# A nanobody against a DUF3310 protein

The surface this nanobody covers is made of two largely nonpolar helical stretches and the histidine-bearing loop between them, with charged residues around the edge. It belongs to a DUF3310 domain-containing protein from Pseudomonadales. All structures and binding outcomes here are computed, not measured.

Target sequence: MVNHPPHYTGHPSGVECIEVAEHLPFCLGNAFEYLYLRDAKGNPLENIEKAIWYVNRHQETYPDKPALPEEAREALGMIVVHEPHPFGAAMLLIAGPQQCGSYDACMEMLKAEAERLRSGAAPRQAA

Starting nanobody: EVQLVESGGGLVQAGGSLRLSCVASGIISDGNILAWYRQPPGNERDWVATIYKSATKYADSVKGRFTVSRDNAKNTLYLQMNSLEPEDTATYYCWDYNRLIWGQGTLVTVSS

In silico complex, binder last:
């Protein structure tokens, strides 16, 4: 688990990461947090790569996840509305209702974004 | 399989207005996070606007000129574009975050 304060409020939504992440299995919670904080701490590219690693680890070991309670679903929607593609979609795939192939889709989108950053493109930030 | 179909694009002079529609073949509800993106010729697809329930967000370049809205009874997402500028020339796409589907796009050309 990444040891960030769970009540960080710098996200444009004003919604804390913990309101969603605490309801997720360990690896998915970490993946969500790395994306949520990707521009707040460390290197955006490394944070995306860590999120990919955790999504893959979750899929490999215990791919099930519980449905979010209503309050967390509301929090997720409010966070995602501030997120550009691919991060909003990735967050929904990590924390939202599980669909066939959703972890693969999440990782594919994030890997494409990581490659875009490696080629010198500017990071895509929440607004 | 749900599909999104955009319409309403066309040629318009600078300062003009257009209203784009995106009709879904399946149900759109308040739980859907829907967005408009645009792709200028030779460029990456850029975010324009997002709507979730009553919350709306806009790219700085379109704030005050564009309005996103939806009519769930018609399974339709709208983009009202006013005070159009040549820089708004692009293919406009609707995007459903929940379903991970794009529309086919509708071309908007703004002439000076």

Each trial makes one replacement in the template, the best design so far, and is judged against it. Numbering is sequential along each chain and follows no antibody scheme.

## Around the first helix and its flanks

The first trial, K53R, changes a CDR2 lysine that forms a salt bridge with the target's Glu74. It is predicted to be neutral, so Lys53 stays. Arginine keeps the bridge and also rests against Glu74, suggesting that either positive side chain serves.

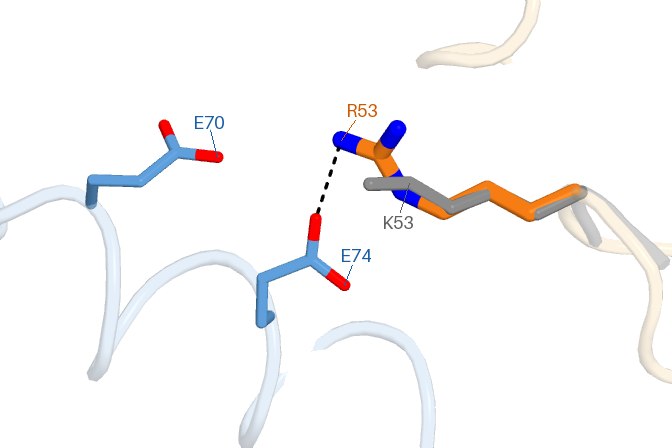
K53R near the target's Glu70 and Glu74, with the old side chain gray, the new one orange and target residues blue. Dashes in these pictures mark polar contacts in a single prediction; the text follows the consensus of the predictions, so the two can differ.

In CDR3, N98Y replaces an asparagine that only grazes the target's Leu92 and Gln99. Predicted binding is about the same, and the template is unchanged. Tyrosine reaches the target's Pro97, but this peripheral contact seems to add little.

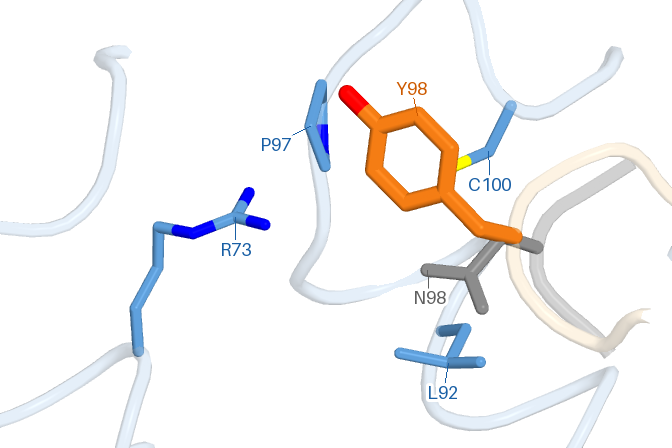
N98Y with the target's Arg73, Leu92, Pro97 and Cys100.

I33K alters a CDR1 isoleucine that sits against the target's Gly77, Val80 and Leu92. The replacement is predicted to be deleterious, and the complex cannot be modelled with confidence. That nonpolar patch probably offers nothing to offset burying a charge.

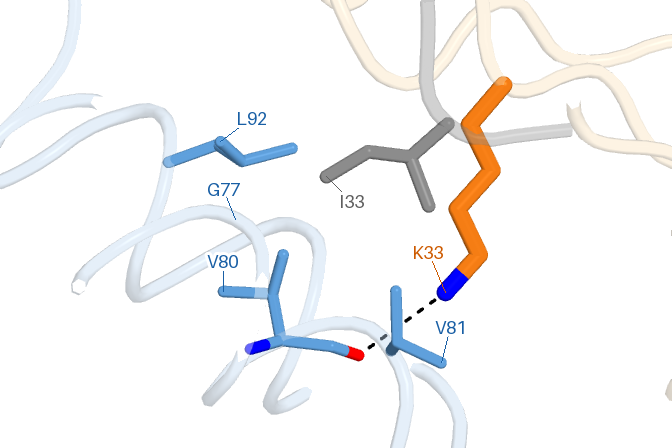
I33K with the target's Gly77, Val80, Val81 and Leu92.

The binder's Tyr52, in CDR2, lies across the target's Gly77, Met78 and Val81. Removing its hydroxyl with Y52F is predicted to be neutral, and tyrosine stays. Phenylalanine loses Met78 but still covers Gly77 and Val81, so the ring appears to matter more than the hydroxyl.

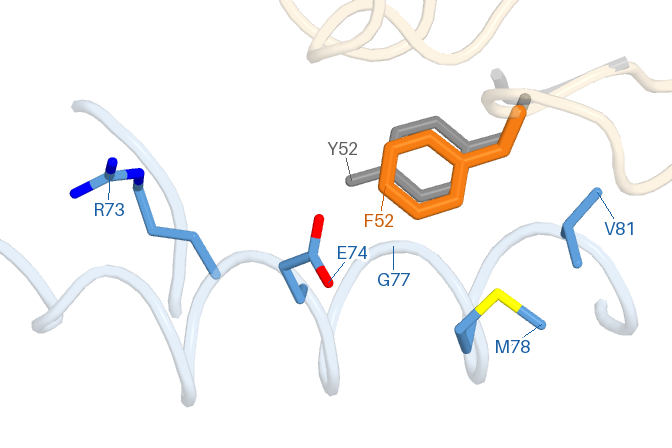
Y52F with the target's Arg73, Glu74, Gly77, Met78 and Val81.

Y52S swaps the same tyrosine for a small polar residue. This is predicted to diminish binding, and no reliable binding arrangement emerges. Glycine leaves a flat spot on the target helix that a ring can cover, and serine is likely too short to do so.

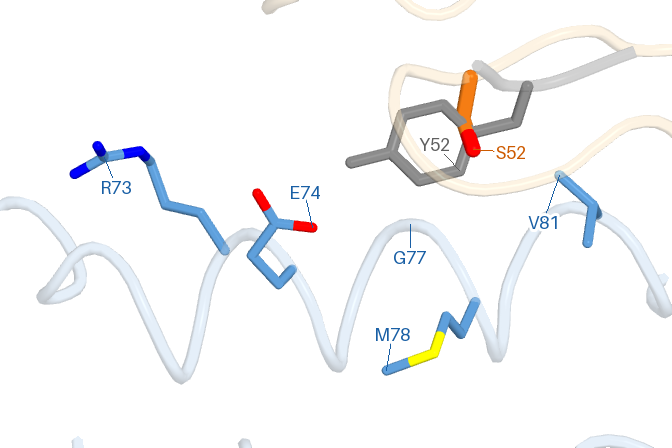
Y52S with the target's Arg73, Glu74, Gly77, Met78 and Val81.

## Between the helices and along Val81

In CDR3, Tyr97 nestles among the target's Val80, Gly88, Ala89 and Leu92 and hydrogen-bonds to the backbone of Glu83. Y97R is predicted to be deleterious, leaving the binder's placement uncertain. Arginine's charged tip is presumably a poor match for this mostly hydrophobic pocket.

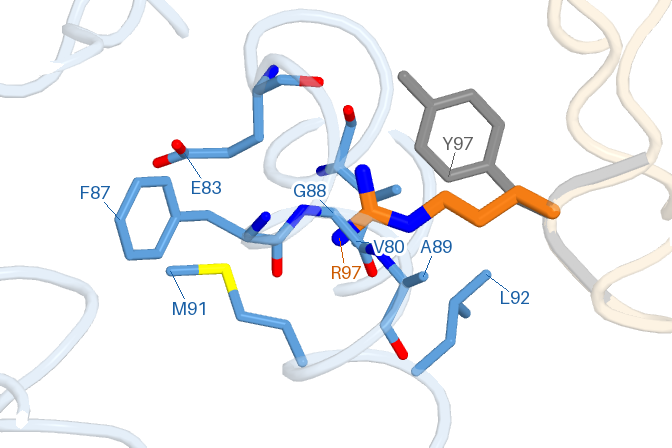
Y97R laid onto the template's pose, with the target's Val80, Glu83, Gly88, Ala89 and Leu92 among the residues drawn.

K57L replaces a CDR2 lysine that touches the target's Val81 and His82 and hydrogen-bonds to the backbone of Ala127, the chain's last residue. The prediction is for diminished binding, with no trustworthy model of the complex. Leucine's side chain cannot form hydrogen bonds, which may matter beside a histidine and exposed backbone.

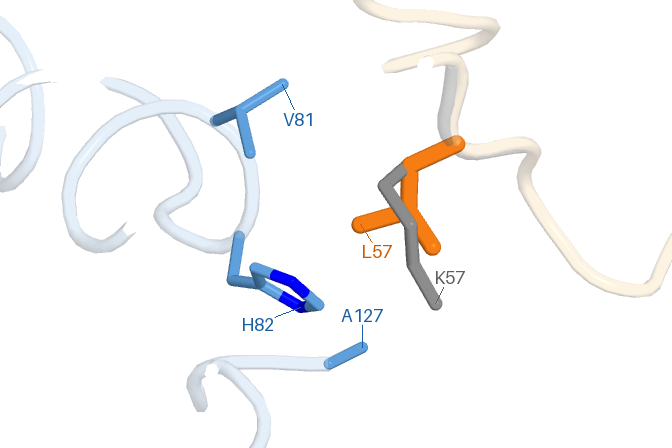
K57L laid onto the template's pose, with the target's Val81, His82 and Ala127.

Y97F strips the hydroxyl from the binder's Tyr97, which fills the pocket and bonds to the target's Glu83 backbone. It is predicted to be deleterious, and the docking is unresolved. Perhaps a rigid ring suits this pocket only when a hydrogen bond helps anchor it.

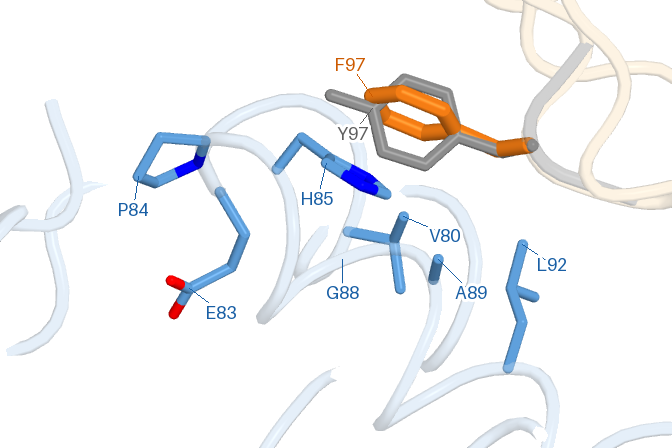
Y97F laid onto the template's pose, with target residues including Val80, Glu83, Gly88, Ala89 and Leu92.

I33R returns to the binder's isoleucine over the target's Gly77, Val80 and Leu92. Binding is predicted to diminish, again without a dependable structure. Lysine and arginine together suggest that this patch disfavors long, positively charged side chains.

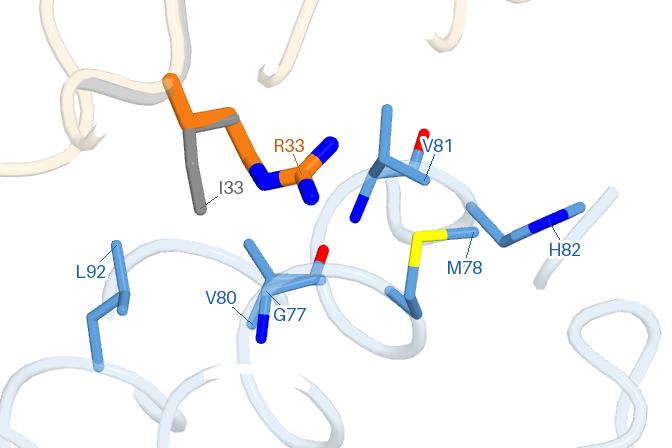
I33R laid onto the template's pose, with the target's Gly77, Met78, Val80, Val81, His82 and Leu92.

Y97M puts a flexible, unbranched side chain in place of the tyrosine between the target's Val80 and Leu92. It is predicted to be beneficial and enters the template. Methionine keeps the contacts with Val80, Gly88, Ala89 and Leu92 but gives up the hydrogen bond to Glu83. That bond is evidently dispensable, perhaps because methionine can mold itself to the pocket as a ring cannot.

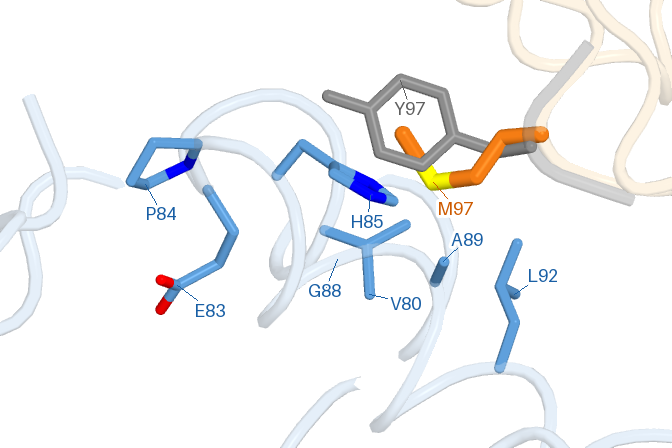
Y97M with the target's Val80, Glu83, Pro84, His85, Gly88, Ala89 and Leu92.

T50I changes a CDR2 threonine that rests on the target's Val81. The replacement is predicted to be strongly deleterious, and no convincing complex is found. Although isoleucine seems a natural partner for valine, its extra bulk may not fit, or the threonine hydroxyl may have a role the contacts do not reveal.

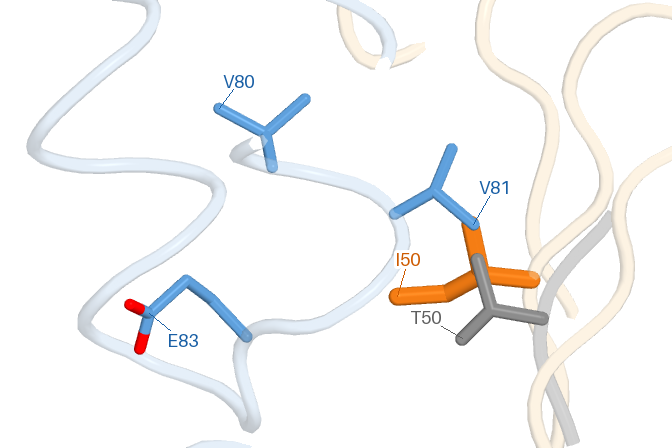
T50I with the target's Val80, Val81 and Glu83.

## Leu93 on the second helix

In the current template, Leu100 of CDR3 leans on the target's Leu93. L100G is predicted to diminish binding, and the binder's position becomes doubtful. Glycine removes a hydrophobic contact and may also make the loop floppier.

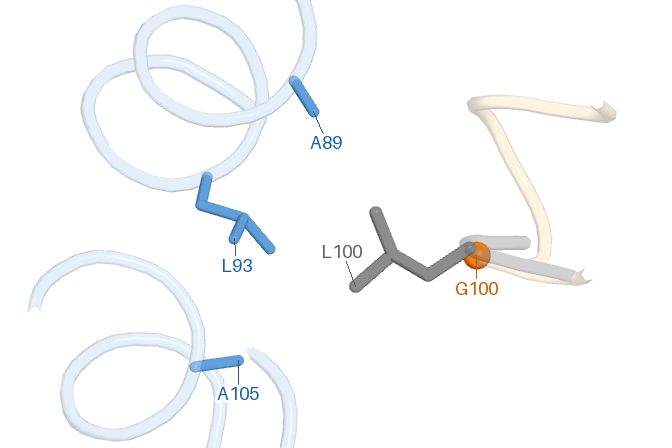
L100G laid onto the template's pose, with the target's Ala89, Leu93 and Ala105.

## The face from Glu74 to His82

Y52W enlarges the binder's ring over the target's Gly77, Met78 and Val81. It is predicted to boost binding and joins Y97M in the template. Tryptophan keeps all three contacts and extends to Glu74, although the binder's Ala55 loses touch with Met78. Broader coverage of the helix is the likely benefit, consistent with the phenylalanine and serine results.

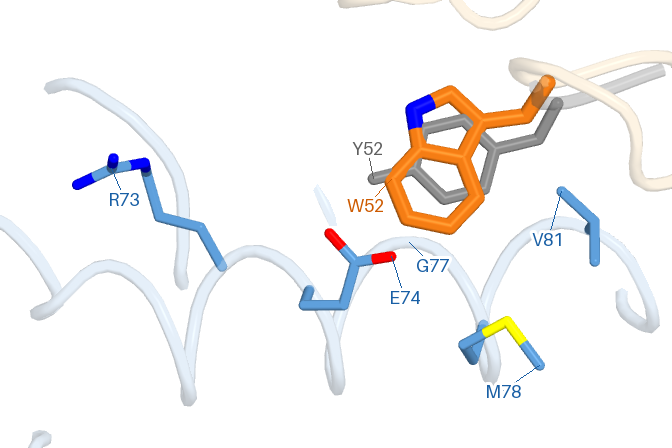
Y52W with the target's Arg73, Glu74, Gly77, Met78 and Val81.

The binder's Lys57 now touches only Val81 and His82 on the target. K57N is predicted to be strongly beneficial and is carried forward. Asparagine lies against His82 and hydrogen-bonds to it and to the backbones of Val81 and Ala127, while the binder's Ala55 regains Met78. A short amide that both donates and accepts hydrogen bonds probably satisfies polar groups that lysine serves less well and leucine cannot serve.

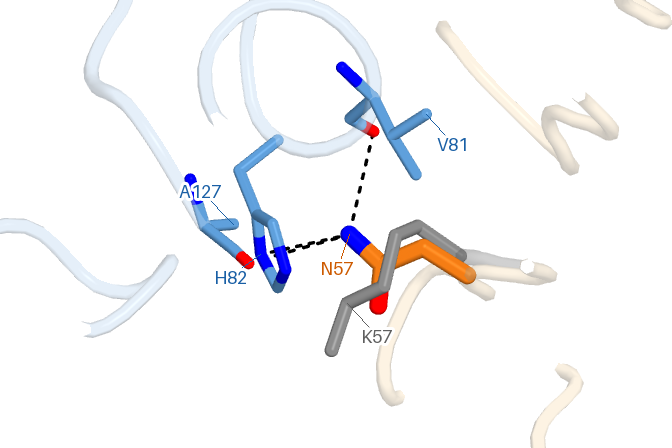
K57N with the target's Val81, His82 and Ala127.

A55Q lengthens the CDR2 alanine that touches the target's Met78. The predicted effect is neutral, and alanine stays. Glutamine loses Met78 and merely brushes Val81, hinting that the original contact contributes little.

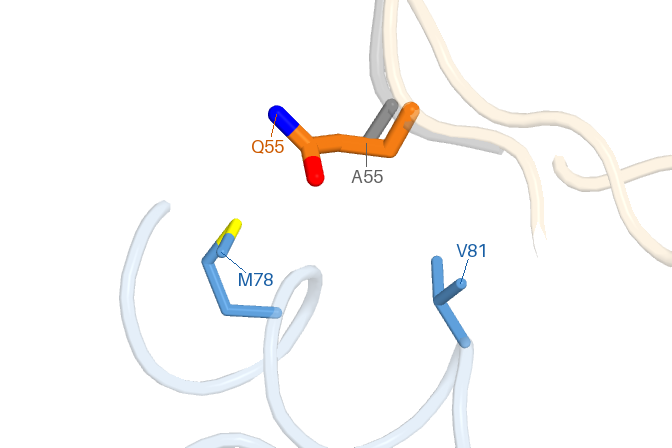
A55Q with the target's Met78 and Val81.

A55I offers the target's Met78 a larger hydrophobic neighbor than that alanine. This too is predicted to be neutral and is not adopted. Isoleucine keeps the contact and adds no others, so the position seems tolerant.

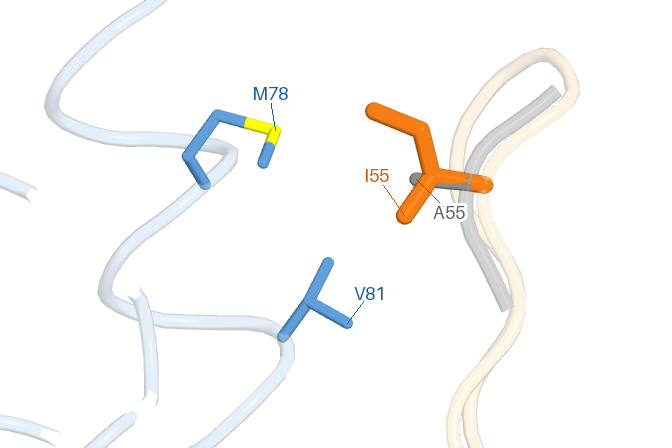
A55I with the target's Met78 and Val81.

## The pocket by Gly88

M97L introduces a branch where the binder's methionine meets the target's Val80, Gly88, Ala89 and Leu92. It is predicted to diminish binding sharply, so methionine stays. Leucine retains only the Gly88 contact. Being hydrophobic is apparently not enough here, and the shorter, forked side chain likely cannot follow the pocket's shape.

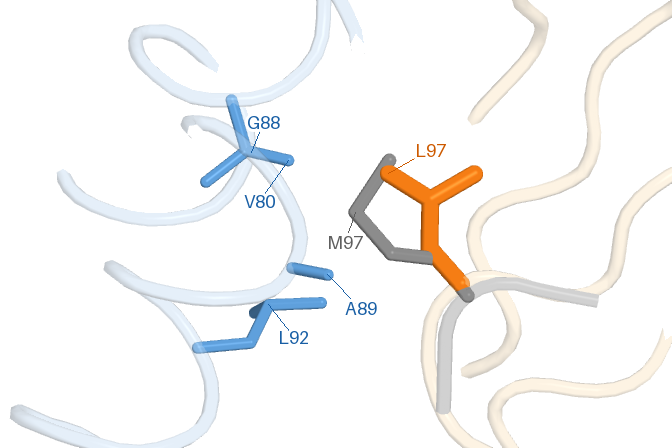
M97L with the target's Val80, Gly88, Ala89 and Leu92.

## What the target wants

The best design is Y52W/K57N/Y97M. It is predicted to bind far better than the starting nanobody, and its interface is modelled with confidence.

Final nanobody: EVQLVESGGGLVQAGGSLRLSCVASGIISDGNILAWYRQPPGNERDWVATIWKSATNYADSVKGRFTVSRDNAKNTLYLQMNSLEPEDTATYYCWDMNRLIWGQGTLVTVSS

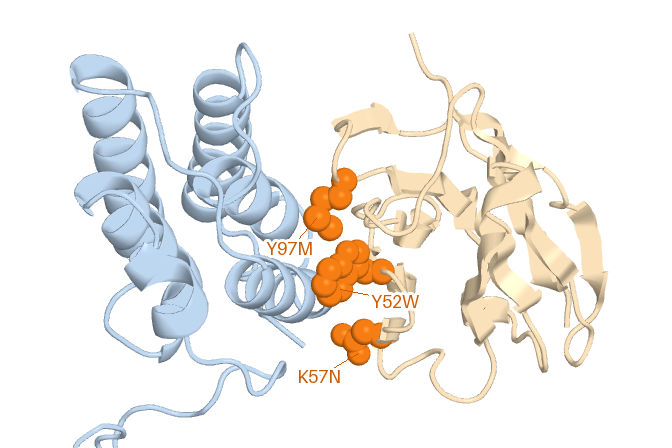
The whole final complex, with the target pale blue, the binder pale orange and side chains that differ from the start as orange spheres.

The predictions favor close-fitting nonpolar side chains over the target's helices. Binder position 52 needs an aromatic ring across Gly77 and Val81, preferably tryptophan. Position 97 does best with slender, flexible methionine between Val80 and Leu92, while isoleucine at 33 and leucine at 100 cover the neighboring hydrophobic surface.

Polar residues are favored at the margins: asparagine at binder position 57 for His82 and nearby backbone, and lysine or arginine at 53 for Glu74. Positions 55 and 98 appear forgiving. In the final model, the binder's framework residues Tyr37 and Trp102 join CDR3's Trp95 around the target's His85, and its Glu44 pairs with the target's Arg116 and Arg124, though no trial tests these contacts.

The predictions argue against positive charge at binder positions 33 and 97, shrinking 52 to serine or 100 to glycine, and leucine at 57. They also warn against swaps that look conservative, namely isoleucine for threonine at 50 and phenylalanine or leucine at 97.